# Nanobody Mutations at the Surface of a Nab N-Terminal Domain

The target is an arthropod Nab N-terminal domain-containing protein.

Target sequence: MTSIPGNEAELQLYRVMQRASLLAYYDTLLEMGGDDLQQLCEAGEEEFLEIMALVGMANKPLHVRRMQKALQEWFNNPGE

Starting nanobody, numbered sequentially along the chain: DVQLVESGGGLVHPGGSLRLSCAASGRTISTYGMGWFRQAPGKDREFVAAIRGGGGSTYYADSVQGRFTISRDNDKNSVYLQMNSLKPEDTAVYYCAASRLSLPPRGPEFYDYWGRGTQVTVSS

Modelled complex:
Amino acid sequence: MTSIPGNEAELQLYRVMQRASLLAYYDTLLEMGGDDLQQLCEAGEEEFLEIMALVGMANKPLHVRRMQKALQEWFNNPGE
Amino acid sequence: DVQLVESGGGLVHPGGSLRLSCAASGRTISTYGMGWFRQAPGKDREFVAAIRGGGGSTYYADSVQGRFTISRDNDKNSVYLQMNSLKPEDTAVYYCAASRLSLPPRGPEFYDYWGRGTQVTVSS
């Protein structure tokens, strides 16, 4: 049950997660403030991993890797 | 251990202003994500505003955007909520909350420490 994005910041997170096939985590990542993608990208590694665990990826290292890659791709091409 | 104490609530007419304060003790909160939540009778606790630890990024619920301003004073280990253009629907108990994460969660379940709340009543 994925929420419908209500603004541009939420839509950006939705598209990043949709491309990575991680929409199952979208609603919880929104609850963690993940719609600020720039700030999420600037989080330290320890905090990023803690956020990933809290949204449900604690035992899903390949999902975490996909999220990392998707954020890097977004950071390099923020219009997409 | 972090203890949070809110103050500054009260009764105000519609269109008025209040400034809420949240004093933290026990630990320095400068790197913590800090948030304000509110709860009206019979409703769930709702996100109002948040400020990032270690920086100044701020976040607001749509219903308060442009009217409320969150700020932090690390020298006083405190967080504030300036509330302008108050409306009857802003009536609630307001809670200060702290997260060990610097990026402040929107969801109340991800905050580690909570104050006891301060009542804000907006009424003719």
């Amino acid at each position: 049950m994925t929420s419908i994005p209500g603004n541009e910041a939420e839509l950006q997170l939705y598209r990043v997660m949709q491309r990575a096939s991680l929409l199952a985590y979208y609603d919880t990542l929104l609850e963690m403030g993940g719609d600020d993608l720039q700030q999420l990208c600037e989080a330290g590694e320890e905090e990023f991993l803690e956020i990933m665990a809290l949204v449900g990826m604690a035992n899903k290292p390949l999902h975490v890797r996909r999220m990392q890659k998707a954020l890097q791709e977004w950071f390099n091409n923020p219009g997409e | 251990d972090v203890q949070l104490v809110e103050s500054g609530g009260g009764l105000v007419h519609p269109g008025g202003s209040l400034r809420l304060s949240c004093a933290a003790s026990g630990r320095t909160i400068s790197t913590y994500g800090m948030g304000w939540f509110r709860q009206a009778p019979g409703k769930d606790r709702e996100f109002v505003a948040a400020i990032r630890g270690g920086g100044g990024s701020t976040y607001y619920a749509d219903s308060v955007q442009g009217r409320f301003t969150i700020s932090r004073d690390n020298d006083k280990n405190s967080v504030y909520l300036q509330m302008n253009s108050l409306k009857p629907e802003d009536t609630a108990v307001y809670y200060c909350a702290a997260s060990r994460l610097s990026l402040p969660p929107r969801g109340p379940e991800f905050y580690d420490y909570w104050g006891r709340g301060t009542q804000v009543t907006v009424s003719s």

All structures and binding effects described here are computer predictions, not laboratory measurements.

## L101G

Predicted affinity is lower with L101G, so the starting nanobody remains the working design. Leu101 sits in CDR3, the third binding loop, where its side chain rests against the target's Glu47 and Glu50. Glycine has no side chain to fill that space, which probably costs contact. The mutant's own placement is not predicted reliably, so its new contacts are unknown.

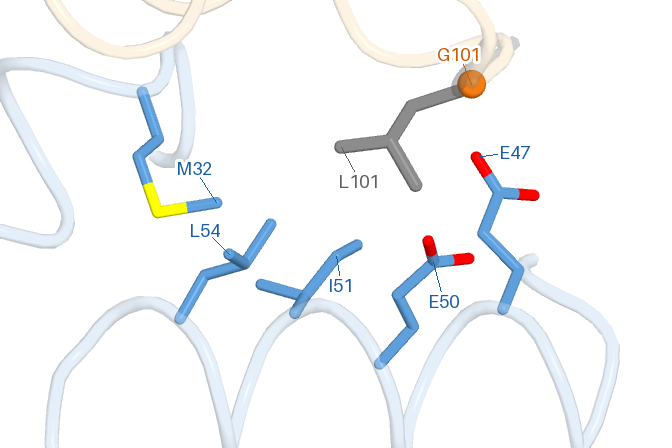
L101G in close-up, with the old side chain gray, the new one orange and target residues including Glu47 and Glu50 blue. Only one of the repeated predictions is pictured each time, with dashes for its possible hydrogen bonds; a bond that most other predictions lack is treated as absent in the text.

## S102T

S102T is predicted to destabilize the complex, and the working design is kept. In CDR3, Ser102 hydrogen-bonds to the target's Glu47 through both its backbone and its side chain. Threonine keeps the hydroxyl but adds a methyl group, and that extra bulk may disturb a close fit. No dependable model of the mutant exists to confirm this.

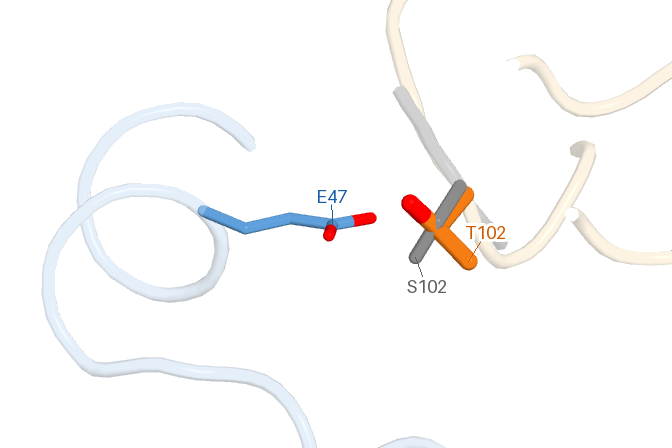
S102T, laid onto the earlier design's pose, beside the target's Glu47.

## E109K

With E109K, computed binding goes up, and the mutation enters the working design. Glu109, in CDR3, lies near the target's Glu31, placing two negative charges close together. Lys109 instead forms a salt bridge with Glu31, so replacing repulsion with attraction is a likely reason for the gain. It comes despite two losses: the salt bridge from the binder's Arg106 to the target's Glu10, and one of Gly107's backbone hydrogen bonds to Glu31.

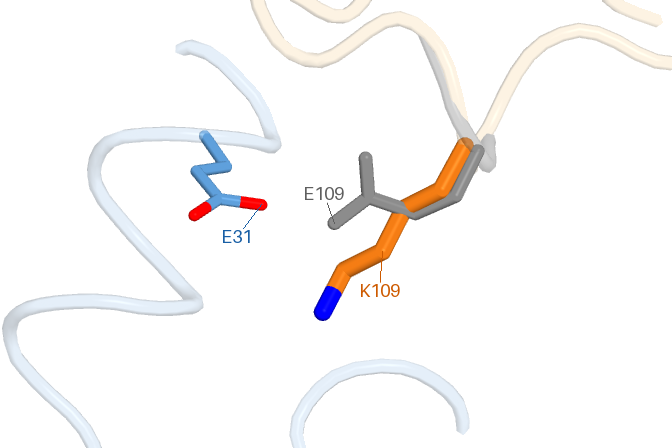
E109K in close-up, with the target's Glu31.

## P105G and R106K

Together, P105G and R106K are predicted to be severely damaging, and neither is carried forward. Both positions are in CDR3. Pro105 touches the target's Met32, while Arg106 bonds backbone to backbone with Glu31, lies against Gly33 and forms a salt bridge with Asp35. Lysine keeps the positive charge, but glycine gives up proline's bulk, which may weaken the Met32 contact. The mutant has no trustworthy pose, and the two effects cannot be separated.

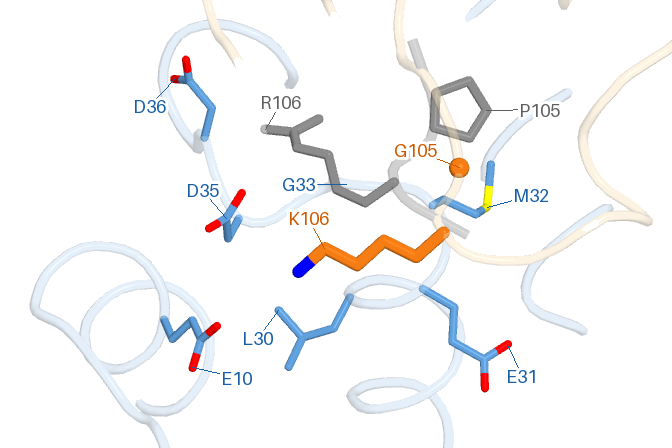
P105G and R106K in close-up, with target residues including Glu31, Met32, Gly33 and Asp35.

## L101F and S102I

The pair L101F and S102I brings a large drop in predicted affinity, leaving the working design unchanged. In CDR3, Leu101 rests on the target's Glu47, Glu50 and Ile51, next to Ser102 with its hydrogen bonds to Glu47. Isoleucine cannot make a side-chain hydrogen bond, a plausible part of the loss. How much the larger Phe101 contributes is unknown, because the mutant's interface is not confidently modelled.

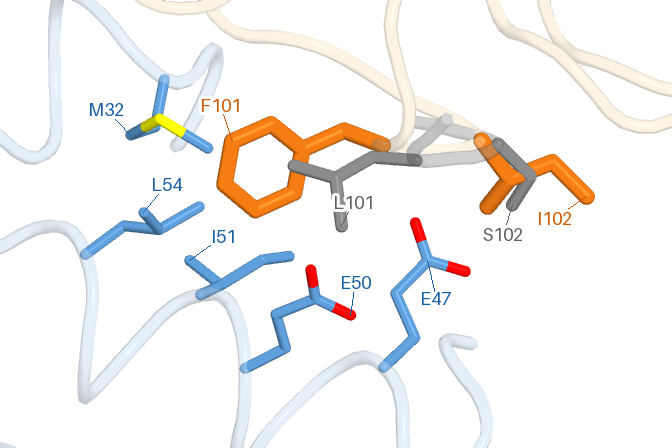
L101F and S102I, laid onto the earlier design's pose, with target residues including Glu47, Glu50 and Ile51.

## S57T and F110I

S57T combined with F110I is predicted to destabilize the complex strongly, and the working design stands. Ser57, in CDR2, only grazes the target's Gln39. Phe110, in CDR3, is more engaged, lying against Thr28, Glu31 and Met32. Isoleucine is greasy but not aromatic, so losing the flat ring may matter. Without a reliable mutant pose or a separate test of each mutation, the blame stays shared.

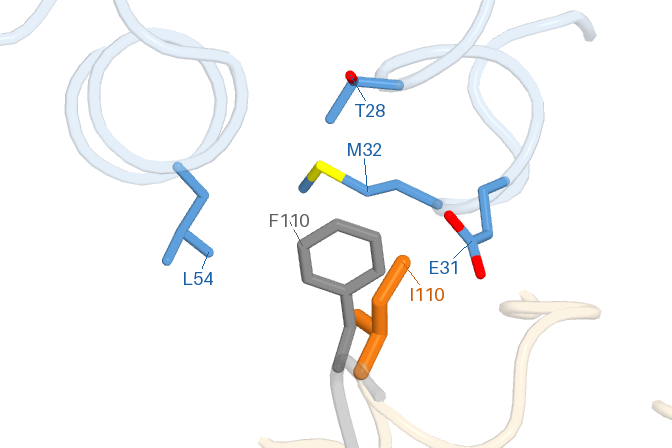
F110I in close-up, with the target's Thr28, Glu31, Met32 and Leu54.

## P104G

Predicted binding is improved by P104G, which joins E109K in the working design. Residue 104, in CDR3, makes only slight contact with the target's Met32 and Gly33 both before and after. The changes appear elsewhere: in CDR2, the side chain of Arg52 now hydrogen-bonds to the backbone of Gly33, forms a salt bridge with Asp35 and touches Asp36. In exchange, Tyr59 lets go of Asp36, and Leu103 loses its backbone hydrogen bond to Glu47. The smaller glycine may leave room for this rearrangement, though its own contacts do not show how.

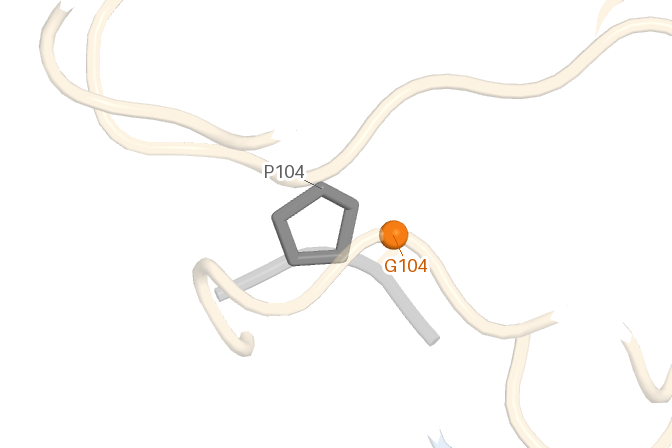
P104G in close-up, where no target residue is close enough to be drawn.

## F110R

F110R sends computed binding down sharply, so Phe110 stays in the working design. This CDR3 residue sets its aromatic ring against the target's Glu31 and Met32. Arginine could in principle attract Glu31, but it replaces a greasy ring with a charged chain, a poor match for Met32. The mutant's actual contacts cannot be modelled with confidence.

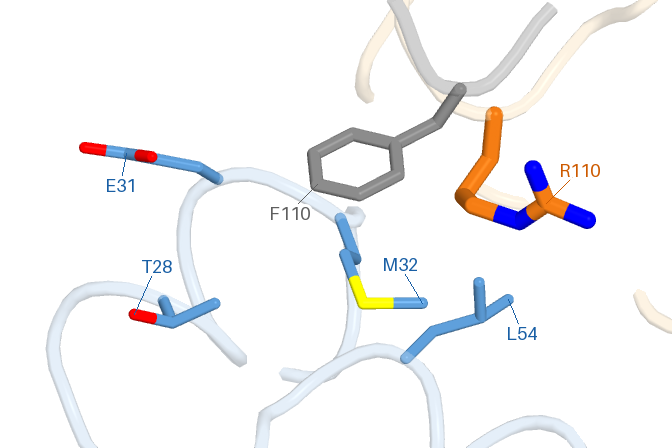
F110R in close-up, with the target's Thr28, Glu31, Met32 and Leu54.

## G104F and F110Y

Predicted affinity is far lower for the mutant carrying G104F and F110Y, and the working design does not change. Both residues are in CDR3. Phe104 now presses on the target's Gly33, and Tyr110 still reaches Glu31 and Met32, as Phe110 does. Arg106 also gains contact with Glu31. Against this, Arg52 loses its salt bridge with Asp35, Ser57 its hydrogen bond to Asp36, and Gly107 its backbone pairing with Glu31. The bulk of Phe104 may force these losses, but the added hydroxyl of Tyr110 cannot be excluded.

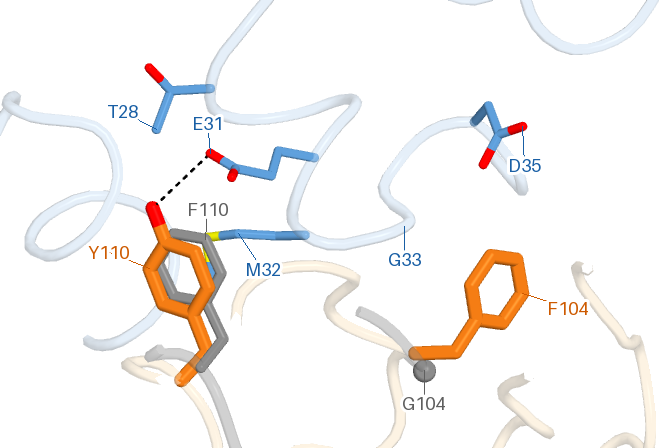
G104F and F110Y in close-up, with target residues including Glu31, Met32, Gly33 and Asp35.

## G53S

G53S reduces predicted binding, and the working design keeps its glycine. Gly53, in CDR2, hydrogen-bonds to the target's Gln39 through its backbone; Ser53 merely brushes that residue. Neighbouring Arg52 also gives up its contacts with Gly33, Asp35 and Asp36. Leu101 gains Leu54 and Leu103 gains Gln39, apparently too little to compensate. Even serine's small side chain may be too much at this spot.

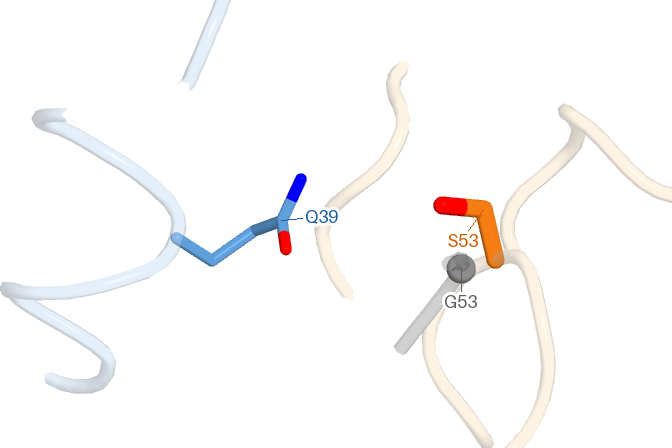
G53S in close-up, with the target's Gln39.

## S102N

S102N is predicted to be highly damaging, so Ser102 remains. In the current working design, this CDR3 serine hydrogen-bonds to both Gln39 and Glu47 of the target, using backbone and side chain for each. Asn102 keeps only a backbone bond to Gln39 and a side-chain bond to Glu47. Arg52 again loses Gly33, Asp35 and Asp36, while Leu101 gains contact with Leu54. Asparagine is polar enough for the site, so its larger size is the likelier problem, as it may be for threonine.

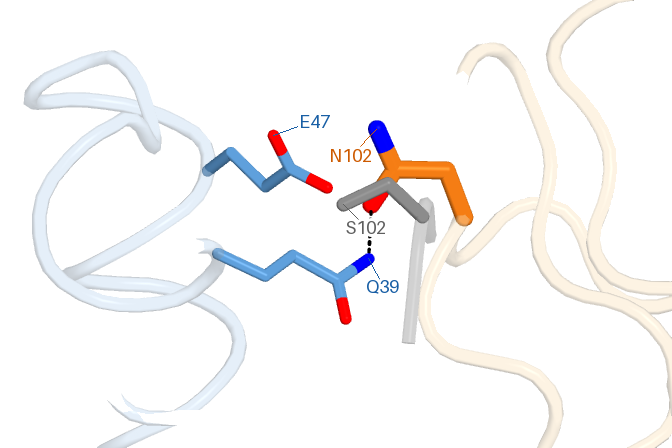
S102N in close-up, with the target's Gln39 and Glu47.

## F110K

A steep fall in predicted affinity follows F110K, and the working design is retained. The CDR3 ring of Phe110 touches the target's Glu31 and Met32, whereas Lys110 touches only Met32. Several bonds disappear as well: Ser102's backbone bond to Gln39, Leu103's contact with Gly33, and Gly107's backbone pairing with Glu31. As with arginine, a positive charge near Glu31 does not seem to make up for the lost aromatic surface.

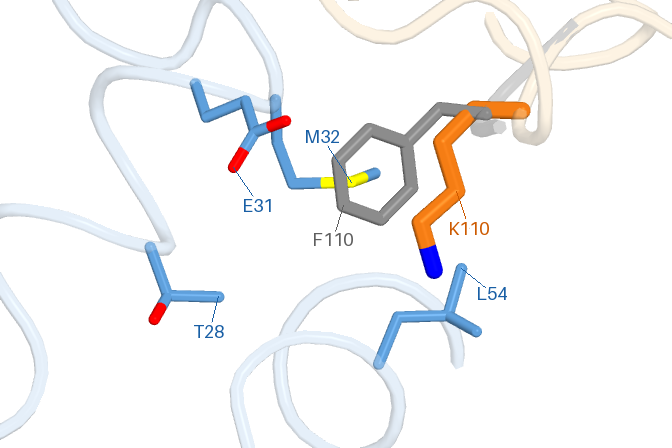
F110K in close-up, with the target's Thr28, Glu31, Met32 and Leu54.

## G56M and F110V

G56M and F110V together are predicted to weaken the complex greatly, and neither is kept. Gly56, in CDR2, skims the target's Gln39, while Phe110 in CDR3 covers Glu31 and Met32. Valine is smaller than phenylalanine and has no ring, so it probably covers less of that surface. The long side chain of Met56 may also interfere. With no dependable pose, the shares cannot be assigned.

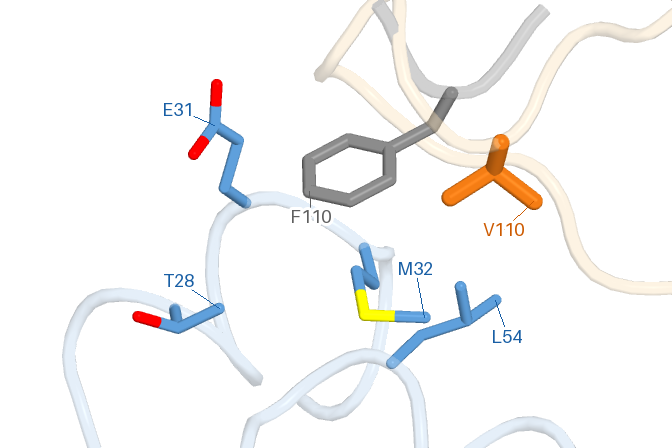
F110V in close-up, with the target's Thr28, Glu31, Met32 and Leu54.

## L103R and F110Y

The mutant with L103R and F110Y has far lower predicted affinity, and the working design continues unaltered. Leu103, in CDR3, nestles among the target's Met32, Gly33, Leu40 and Ile51, close to where Phe110 meets Glu31 and Met32. Placing a charged arginine in such a largely greasy setting is a plausible cause. Tyr110 may add to the harm, and the mutant's contacts are not reliably predicted.

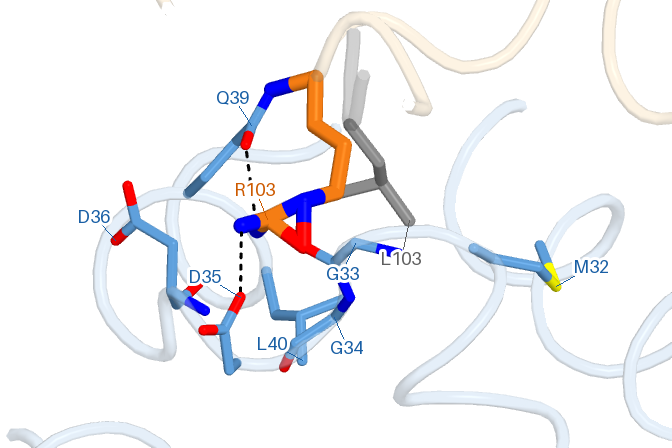
L103R in close-up, with target residues including Met32, Gly33 and Leu40.

## R52K and L103Q

Computed binding goes down heavily with R52K plus L103Q, and both are left behind. In CDR2, Lys52 still bonds to the backbone of the target's Gly33, touches Asp36 and Gln39, and adds a hydrogen bond to Gln39, but Arg52's salt bridge with Asp35 is gone. In CDR3, Gln103 keeps only Ile51 of Leu103's four partners. Leu101 loses Ile51 and Ser102 loses Gln39, though Arg106 gains contact with Glu31. Polar glutamine is probably a poor substitute for leucine here, but the share due to Lys52 is unresolved.

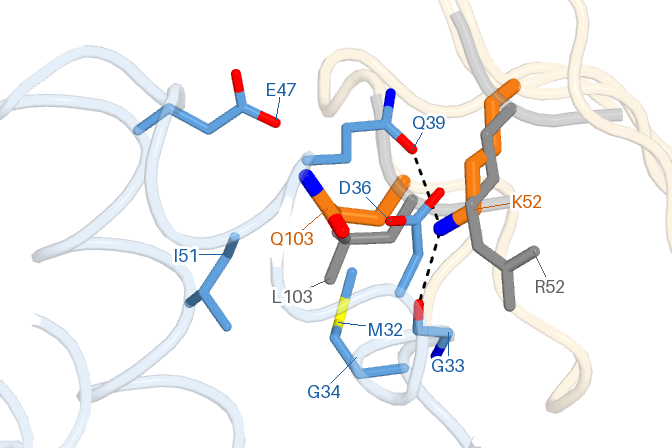
R52K and L103Q in close-up, with target residues including Gly33, Asp36, Gln39 and Ile51.

## P105A and F110L

P105A with F110L is predicted to be strongly destabilizing, and the working design holds. These CDR3 residues both touch the target's Met32, and Phe110 also meets Glu31. Alanine is smaller than proline, and leucine lacks an aromatic ring, so the greasy contact around Met32 may shrink on two sides. The mutant's pose is too uncertain to show which change matters more.

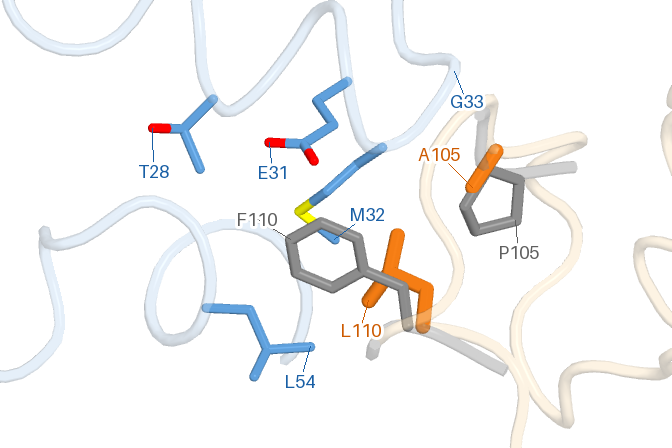
P105A and F110L, laid onto the earlier design's pose, with target residues including Glu31 and Met32.

## L103R and P105G

Predicted binding is greatly reduced by L103R and P105G, and neither enters the working design. Leu103 contacts the target's Met32, Gly33, Leu40 and Ile51, and Pro105 contacts Met32, all from CDR3. The mutant swaps one greasy side chain for a charged one and removes the other, which likely undermines the shared contact with Met32. No reliable pose is available to divide the effect.

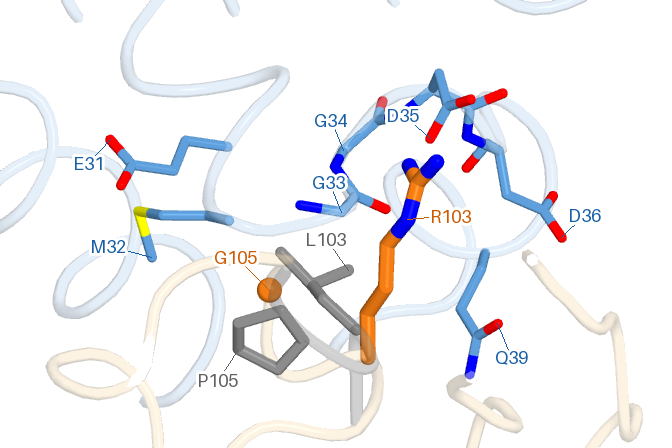
L103R and P105G, laid onto the earlier design's pose, with target residues including Met32, Gly33 and Gln39.

## R52Y and Y59R

R52Y and Y59R together raise predicted affinity by a large margin, and both join the working design. In CDR2, Arg52 bonds to the backbone of the target's Gly33, forms a salt bridge with Asp35 and touches Asp36 and Gln39. Tyr52 keeps the Gly33 bond, hydrogen-bonds to Asp35, and lies against Gly33, Asp36 and Gln39. Tyr59 previously grazed Asn7 and Glu10; Arg59 instead forms a salt bridge with Asp35 and bonds to its backbone. Leu103 also gains contact with Gln39. The positive charge facing Asp35 is thus preserved from a new position while an aromatic ring is added, a likely reason for the gain, though the mutations are not tested apart.

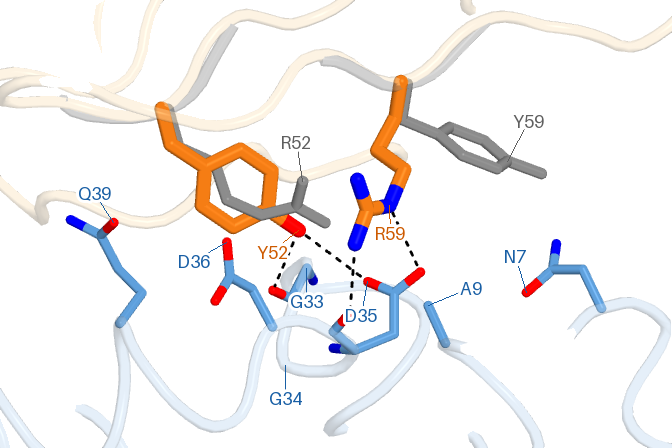
R52Y and Y59R in close-up, with target residues including Gly33, Asp35, Asp36 and Gln39.

## The final design

The best design overall carries R52Y, Y59R, P104G and E109K, and its predicted affinity is far higher than that of the starting nanobody.

Final sequence: DVQLVESGGGLVHPGGSLRLSCAASGRTISTYGMGWFRQAPGKDREFVAAIYGGGGSTRYADSVQGRFTISRDNDKNSVYLQMNSLKPEDTAVYYCAASRLSLGPRGPKFYDYWGRGTQVTVSS

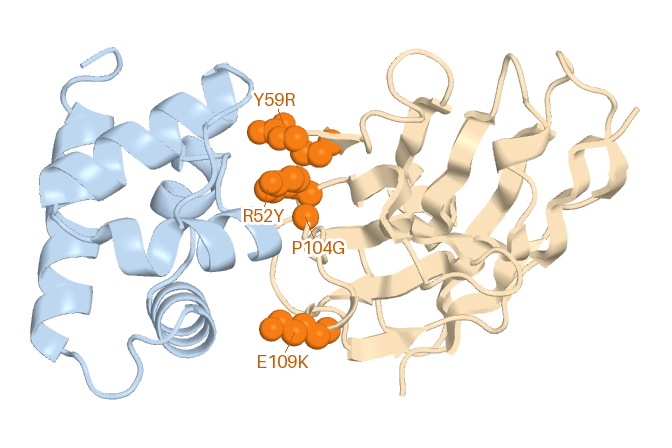
The whole final complex, with the target pale blue, the binder pale orange and the side chains that differ from the start as orange spheres.

## What this target wants from a binder

The predictions favor a greasy CDR3 core flanked by well-placed charge and hydrogen bonds. Phe110 is the clearest requirement. Arginine and lysine each fail there alone, and isoleucine, valine, leucine and tyrosine all appear in much weaker mutants, although always with a second mutation. Leu103 and Pro105 seem to support the same surface around the target's Met32; their replacements also come only in pairs, so their individual weight is less certain.

Leu101 favors a side chain of some size, since glycine lowers predicted affinity; phenylalanine is tried only beside S102I. Ser102 is best left as serine: threonine and asparagine both do worse on their own. Gly53 is likewise best kept small.

The target's acidic residues reward positive charge in the right place. Arg59 and Arg106 both form salt bridges with Asp35 in the final model, and Tyr52 adds an aromatic contact and a hydrogen bond nearby. Lys109 is predicted to help by removing a negative charge near Glu31, although its salt bridge is no longer seen in the final model. At position 104, glycine is favored over proline, while phenylalanine appears only in a much weaker double mutant.

What to avoid, then, is negative charge facing Glu31, charged or polar groups in place of the greasy CDR3 residues, and added bulk at Gly53 or Ser102. Position matters as much as chemistry: positive charge is favored at 109, yet damaging at 110.